Reshaping a minibinder for a Dabb family protein

The target is a Dabb family protein from Eubacteriales: MVKHFVIWKLKDAFTVDQNIDHARKIKRSLEGLKGQIDGLVDIKVQDELLSSSSGTVLLDTTFVDEAALKAYQTNPKHLEVASFVRSVAQERLSADYEC

The starting binder has this sequence: LYYYIRNMKDPEDRAYLMRLYNKLMEALDDPDADFDSVAYELYMAVENYGDDELFEAMVEDFKEVYARRRAAQ

Structure prediction before any mutation:
């Protein structure tokens, strides 16, 4: 099994209310991929992080293997969501590991 | 995506991305090629390049490429 974690910081140029709405859309869009991508075991987004957090939105995904993670990244269903996320995020960090 | 790569100013970046693009087009027609790995290599290169217009061109191209691959299966 492979874990793929991503944390984004949404753009400071947006208001707090705009970024609340952006985070909700990221959650709906990414969690909507559940059951639509081969090898995607589970997907969860936290769109409300505590103020101690350095980022705004956390993605927690599980894949059957590393090949499934690679195929997910290039799947057009994911790329449409990635396009939106890039338009509203200013920072992205990720961690991938075997479990 | 082809035309955005062709119009890149840096000749080394243009040559590199064009090689990856051509690998993907060749893999699309080759049932023995590892299409997912070739697609991932191009995706990573475009994403790391950081040009939003190039990324969007890739997103549109991958819709067509994946549709063609499914139709060929």
């Amino acid at each position: 099994m492979v874990k793929h974690f991503v944390i984004w910081k949404l753009k400071d140029a947006f208001t707090v209310d705009q970024n609340i709405d952006h985070a909700r859309k990221i959650k709906r869009s990414l969690e909507g991929l559940k059951g639509q991508i081969d090898g995607l075991v589970d997907i969860k987004v936290q769109d409300e992080l505590l103020s101690s957090s350095s980022g705004t939105v956390l993605l927690d995904t599980t894949f059957v293997d590393e090949a499934a993670l690679k195929a997910y990244q290039t799947n057009p269903k994911h790329l449409e969501v990635a396009s939106f996320v890039r338009s509203v995020a200013q920072e992205r960090l990720s961690a991938d590991y075997e479990c | 995506l082809y035309y955005y790569i062709r119009n890149m100013k840096d000749p080394e970046d243009r040559a590199y991305l064009m090689r990856l693009y051509n690998k993907l087009m060749e893999a699309l027609d080759d049932p023995d090629a590892d299409f997912d790995s070739v697609a991932y290599e191009l995706y990573m290169a475009v994403e790391n390049y950081g040009d939003d217009e190039l990324f969007e061109a890739m997103v549109e191209d991958f819709k067509e490429v994946y549709a063609r691959r499914r139709a060929a299966q």

All structures here are computed models of target and binder, and the binding outcomes are predictions rather than measurements.

Suppose we change the binder's alanine 39 to valine and tyrosine 43 to histidine in helix 3, and lysine 63 to glycine in helix 4. What happens to binding? It is predicted to fall sharply against the parent, meaning the best design so far, which stays in place unless beaten. In the parent, Ala39 rests on the target's Thr74, Tyr43 lies against target residues Gln73, Thr74 and Leu79, and Lys63 forms a salt bridge with the target's Glu80. The new design cannot be placed reliably, and no single mutation can be blamed.

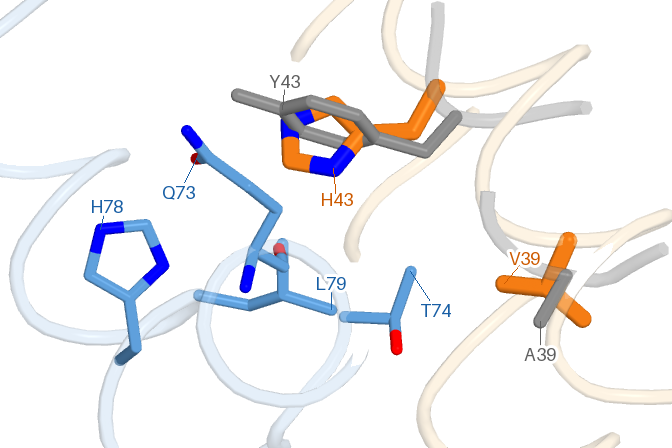
Tyrosine 43 to histidine and alanine 39 to valine near Gln73, Thr74 and Leu79, with old side chains gray, new ones orange and target residues blue. Dashes in these pictures mark polar contacts in a single prediction; a bond that most other predictions lack is treated as absent in the text.

What should we expect from aspartate 36 to asparagine, in the binder's helix 3? Binding is likely comparable to the parent's. Either side chain only grazes the target's Ala71, so the negative charge seems to matter little here.

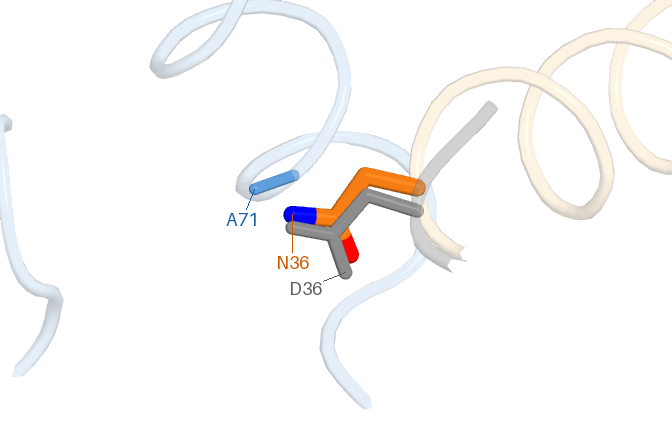
Aspartate 36 to asparagine beside the target's Ala71.

True or false: does serine 37 to aspartate, also in helix 3, strengthen binding? False; predicted binding is essentially unchanged. Ser37 has no lasting contact, whereas Asp37 forms a salt bridge with the target's Lys70. An exposed charge pair may barely repay the cost of displacing water, and the mutation is not kept.

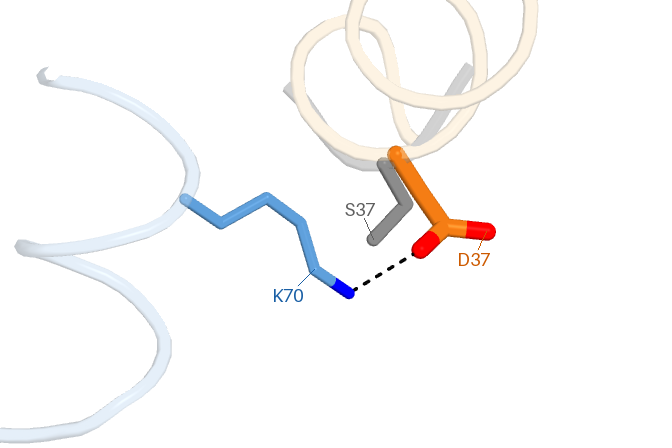
Serine 37 to aspartate beside the target's Lys70.

What happens if helix 4 takes aspartate 52 to isoleucine, glutamate 56 to aspartate and methionine 58 to glycine? Predicted binding drops steeply. In the parent, Asp52 pairs with the target's Arg86, Glu56 hydrogen-bonds to its Ser83, and Met58 brushes its Leu79. Isoleucine cannot make a salt bridge and glycine can loosen a helix, but with no trustworthy model of the complex, these remain possible causes only.

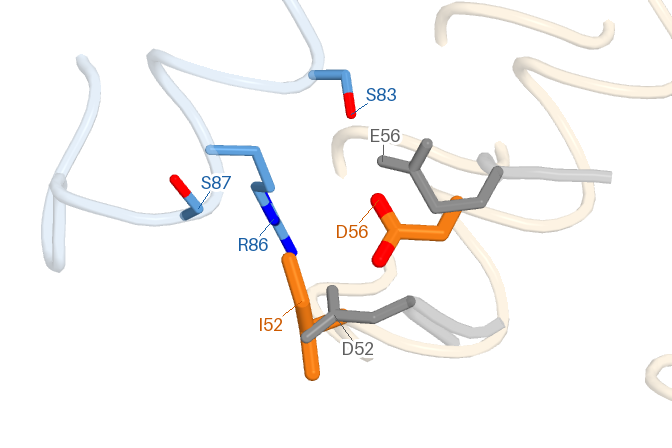
Aspartate 52 to isoleucine and glutamate 56 to aspartate, with the target's Ser83, Arg86 and Ser87.

How should tyrosine 43 to glutamate, alone, compare with the parent? Binding is likely much impaired, and no dependable binding position emerges. The tyrosine ring spans the target's Gln73, Thr74 and Leu79. Glutamate offers less surface and would bring a charge next to the nonpolar leucine, which suggests that this site needs a broad, uncharged side chain.

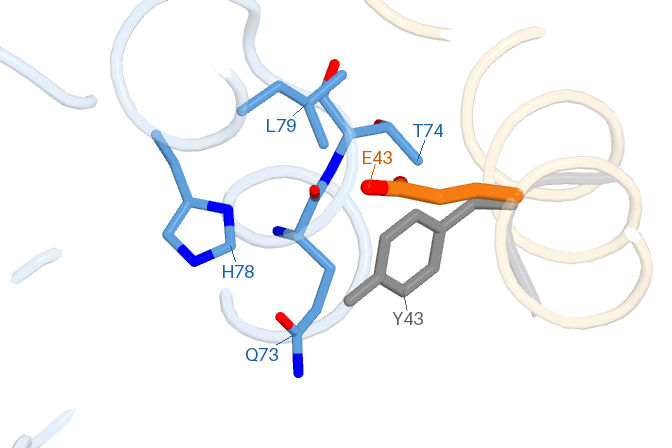
Tyrosine 43 to glutamate, laid onto the parent's pose, near the target's Gln73, Thr74 and Leu79.

True or false: do alanine 39 to glutamate, phenylalanine 55 to tyrosine and lysine 63 to valine together strengthen binding? False; it is predicted to get far weaker. In the parent, Phe55 in helix 4 sits against the target's Ala82, Ser83 and Arg86, while Ala39 meets its Thr74 and Lys63 its Glu80. Added bulk and polarity at 39 or 55, or the missing charge at 63, could be responsible, but the new complex is too uncertain to tell.

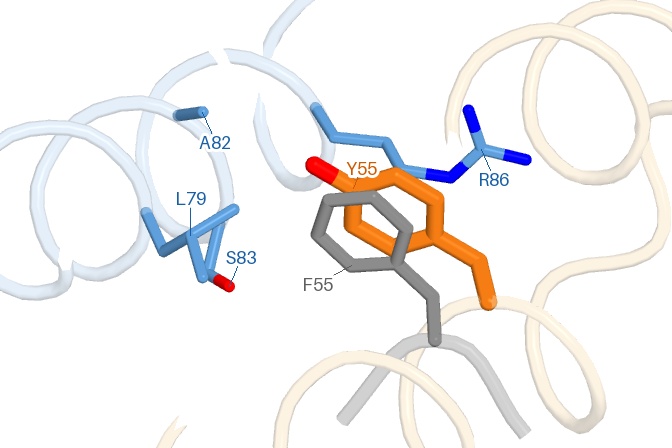
Phenylalanine 55 to tyrosine among the target's Leu79, Ala82, Ser83 and Arg86.

What happens with glutamate 56 to aspartate by itself? Predicted binding stays put. The shorter acid keeps the hydrogen bond to the target's Ser83, and the binder's Tyr40 picks up contact with the target's Thr74. This mutation is not kept, but it suggests that the earlier steep drop involved position 52 or 58.

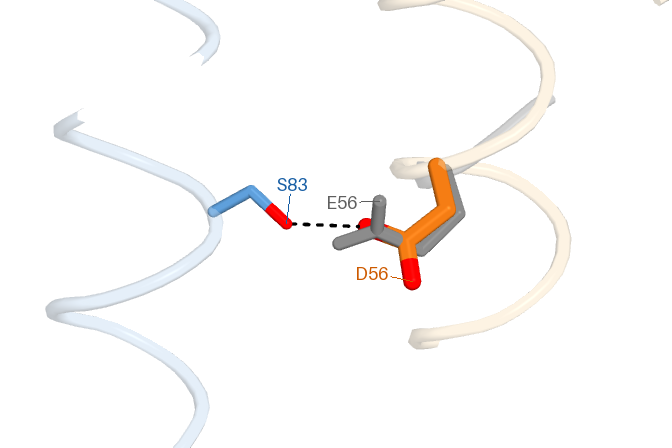
Glutamate 56 to aspartate beside the target's Ser83.

What is the expected outcome of glutamate 60 to aspartate, phenylalanine 62 to leucine and lysine 63 to glycine, all in helix 4? Binding is likely improved, and this design becomes the parent. Glu60 lies near the target's Glu80, while the shorter Asp60 stays clear, plausibly easing repulsion. Leu62 keeps phenylalanine's contact with the target's Thr74 but not with Leu79. Gly63 gives up the salt bridge to Glu80 and only skims Leu79.

In helix 3, the binder's Asp36 now settles against the target's Ala71, Ser37 hydrogen-bonds to Lys70, and Met44 meets Gln73. The gain belongs to the mutations as a group.

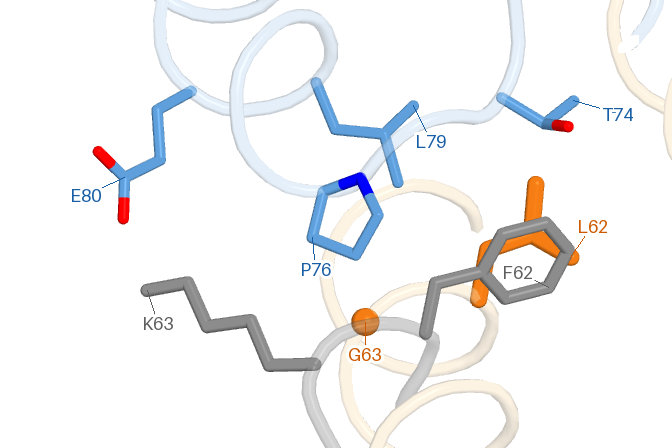
Phenylalanine 62 to leucine and lysine 63 to glycine, with the target's Thr74, Pro76, Leu79 and Glu80.

True or false: do tyrosine 40 to phenylalanine, tyrosine 43 to glutamate and phenylalanine 55 to tryptophan strengthen binding? False; it is predicted to weaken greatly, leaving no credible placement. The parent's Tyr40, in helix 3, leans on the target's Lys70 and Gln73, Tyr43 covers the patch around Thr74, and Phe55 meets Ala82 and Arg86. Glutamate at 43 was already very damaging alone, so we learn little about the other mutations.

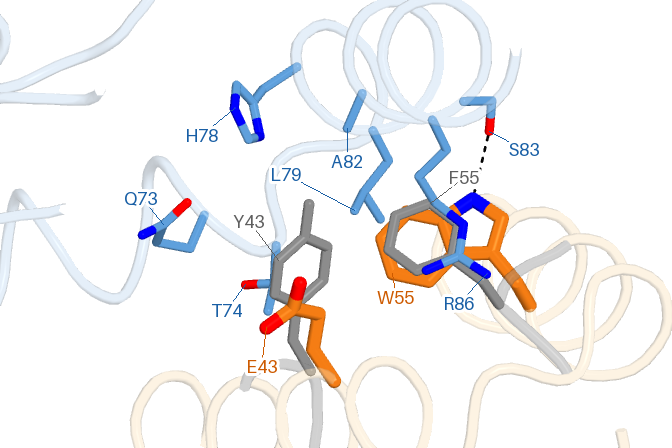
Phenylalanine 55 to tryptophan and tyrosine 43 to glutamate, with target residues including Gln73, Leu79 and Arg86.

What happens if we change tyrosine 43 to phenylalanine? Predicted binding decreases. The ring still touches the target's Gln73, Thr74 and Leu79, but the binder loses the Ser37 hydrogen bond to Lys70 and the Met44 contact with Gln73. An aromatic ring seems to do much of the job, while the hydroxyl may help seat helix 3, although no hydrogen bond from it is seen.

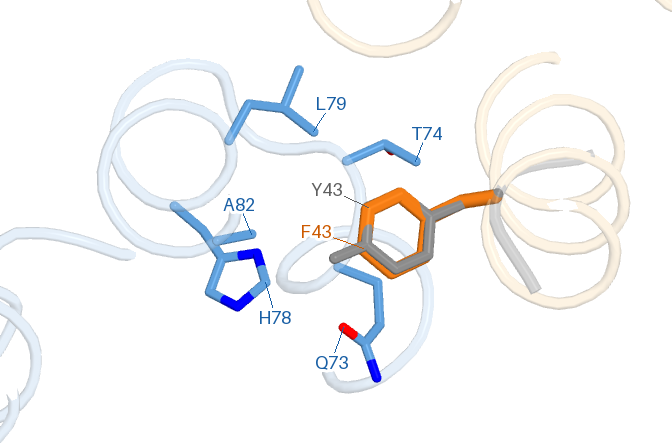
Tyrosine 43 to phenylalanine against the target's Gln73, Thr74 and Leu79.

How should leucine 62 to methionine compare with the parent? Binding is likely much impaired. Met62 touches the target's Leu79 instead of Thr74, and the binder's Phe55 gains contact with Ser83. However, the binder's Ser37 and Met44 lose their holds, and its Glu47 loses a salt bridge to the target's Arg86. The flexible methionine may set the helices differently, though the local contacts do not explain so large a loss.

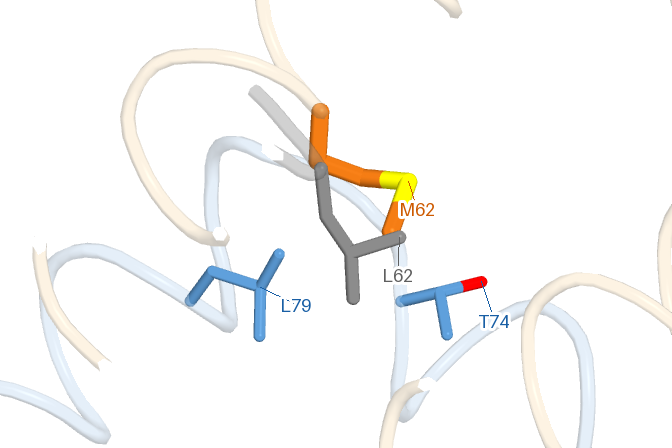
Leucine 62 to methionine near the target's Thr74 and Leu79.

True or false: does leucine 17 to phenylalanine in helix 2, with aspartate 36 to asparagine and serine 37 to aspartate, strengthen binding? False; the prediction is far weaker. Position 17 stays off the target, Asn36 remains on the target's Ala71, and Asp37 turns the hydrogen bond to Lys70 into a salt bridge. The binder's Leu62 reaches Leu79, but Met44 leaves Gln73, and backbone hydrogen bonds linking the binder's Glu47 and Gly50 to Arg86 disappear.

The mutations at 36 and 37 were each neutral earlier, so Phe17 may be disturbing the binder's fold. It is never tested alone, however, and the parent has since changed.

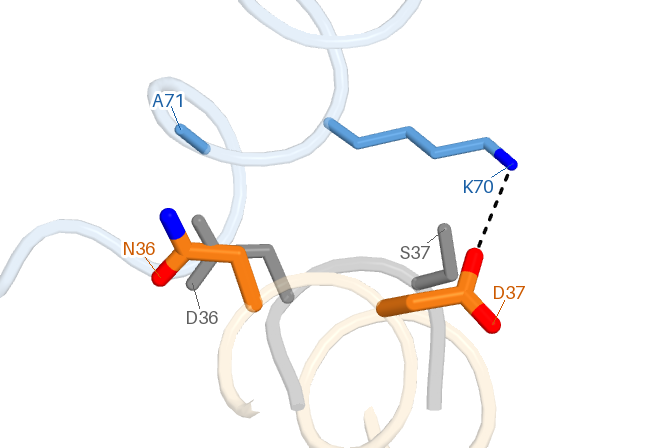
Aspartate 36 to asparagine and serine 37 to aspartate, with the target's Lys70 and Ala71.

What happens if we change tyrosine 40 to glycine? Predicted binding falls heavily. Where the ring lay on the target's Lys70 and Gln73, glycine makes only glancing contact, and the binder shifts. Its Glu41 and Met44 move onto Lys70, with Met44 also reaching Leu69, while Ala39 leaves Thr74 and the hydrogen bonds from Ser37 and Glu47 break. The large ring probably both fills space and keeps helix 3 aligned.

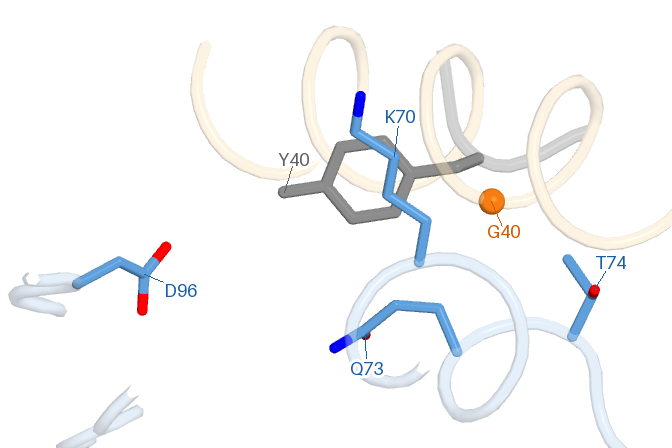
Tyrosine 40 to glycine near the target's Lys70, Gln73 and Thr74.

What should we expect from tyrosine 40 to glutamine, glutamate 47 to tryptophan and phenylalanine 55 to glutamate? Binding is likely far poorer, with no convincing bound arrangement. The parent's Glu47, in helix 3, forms salt bridges with the target's Arg86 and Arg92, which tryptophan cannot do. Polar side chains also replace the rings lying on the target's Lys70 and Ala82. Any of these changes could contribute.

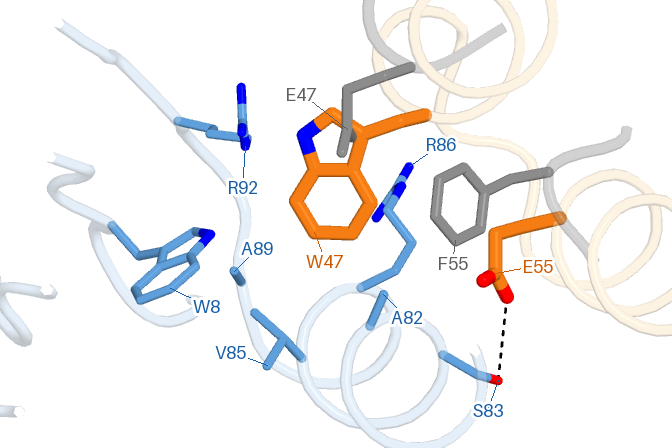
Glutamate 47 to tryptophan and phenylalanine 55 to glutamate, with the target's Ala82, Arg86 and Arg92.

True or false: does glycine 63 to lysine strengthen binding? True, predicted binding improves, and this design becomes the parent. Where glycine hardly reached the target's Leu79, lysine lies along Leu79 and Glu80 and restores the salt bridge to Glu80. The binder's Leu62 also meets Leu79, although Gly50 loses its backbone hydrogen bond to Arg86. Lysine probably helps through its charge, length and greater preference for helices. The earlier gain therefore seems to have come from Asp60, Leu62 or both, in spite of the glycine.

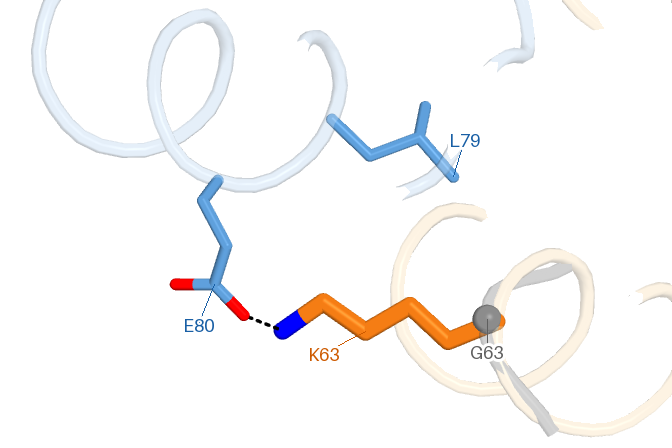
Glycine 63 to lysine beside the target's Leu79 and Glu80.

What happens if we change glutamate 56 to phenylalanine? Predicted binding increases, and the mutation is kept. The hydrogen bond to the target's Ser83 gives way to a ring lying across Ser83, Arg86 and Ser87. Even polar residues have carbon surfaces to cover, and covering them seems worth more than the exposed hydrogen bond that glutamate or aspartate offers.

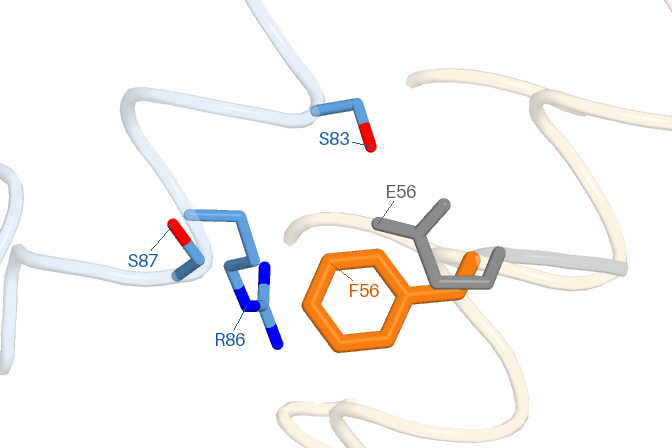
Glutamate 56 to phenylalanine against the target's Ser83, Arg86 and Ser87.

This last design is the best overall, with a confidently modelled interface and far better predicted binding than the start. It carries glutamate 56 to phenylalanine, glutamate 60 to aspartate and phenylalanine 62 to leucine: LYYYIRNMKDPEDRAYLMRLYNKLMEALDDPDADFDSVAYELYMAVENYGDDELFFAMVDDLKEVYARRRAAQ

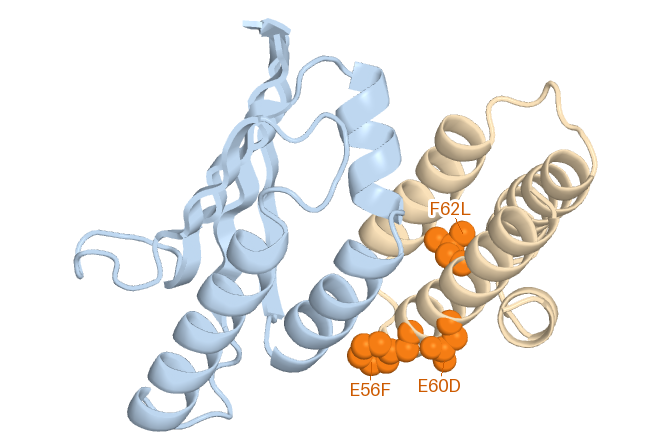
The final complex, with the target pale blue, the binder pale orange and side chains that differ from the start as orange spheres.

For this target, the predictions favor aromatic cover over a mostly helical surface, supported by complementary charges. In the binder's helix 3, they favor Tyr40 on the target's Lys70 and Gln73, and Tyr43 across Gln73, Thr74 and Leu79. In helix 4, they favor Phe56 over the target's Ser83, Arg86 and Ser87, and Lys63 paired with Glu80. Leu62 near the target's Leu79 and the shorter Asp60 are favored as a pair.

The best model also retains the binder's small Ala39, Phe55, and the acids Glu47 and Asp52 facing the target's arginines, though these are changed only in combinations. Its Val59 on the target's Leu79 and Tyr66 on Thr74 and Pro76 go untested. The predictions argue against glycine at 40 or 63, glutamate or even phenylalanine at 43, and methionine at 62, and they show no benefit from adding a salt bridge at 37.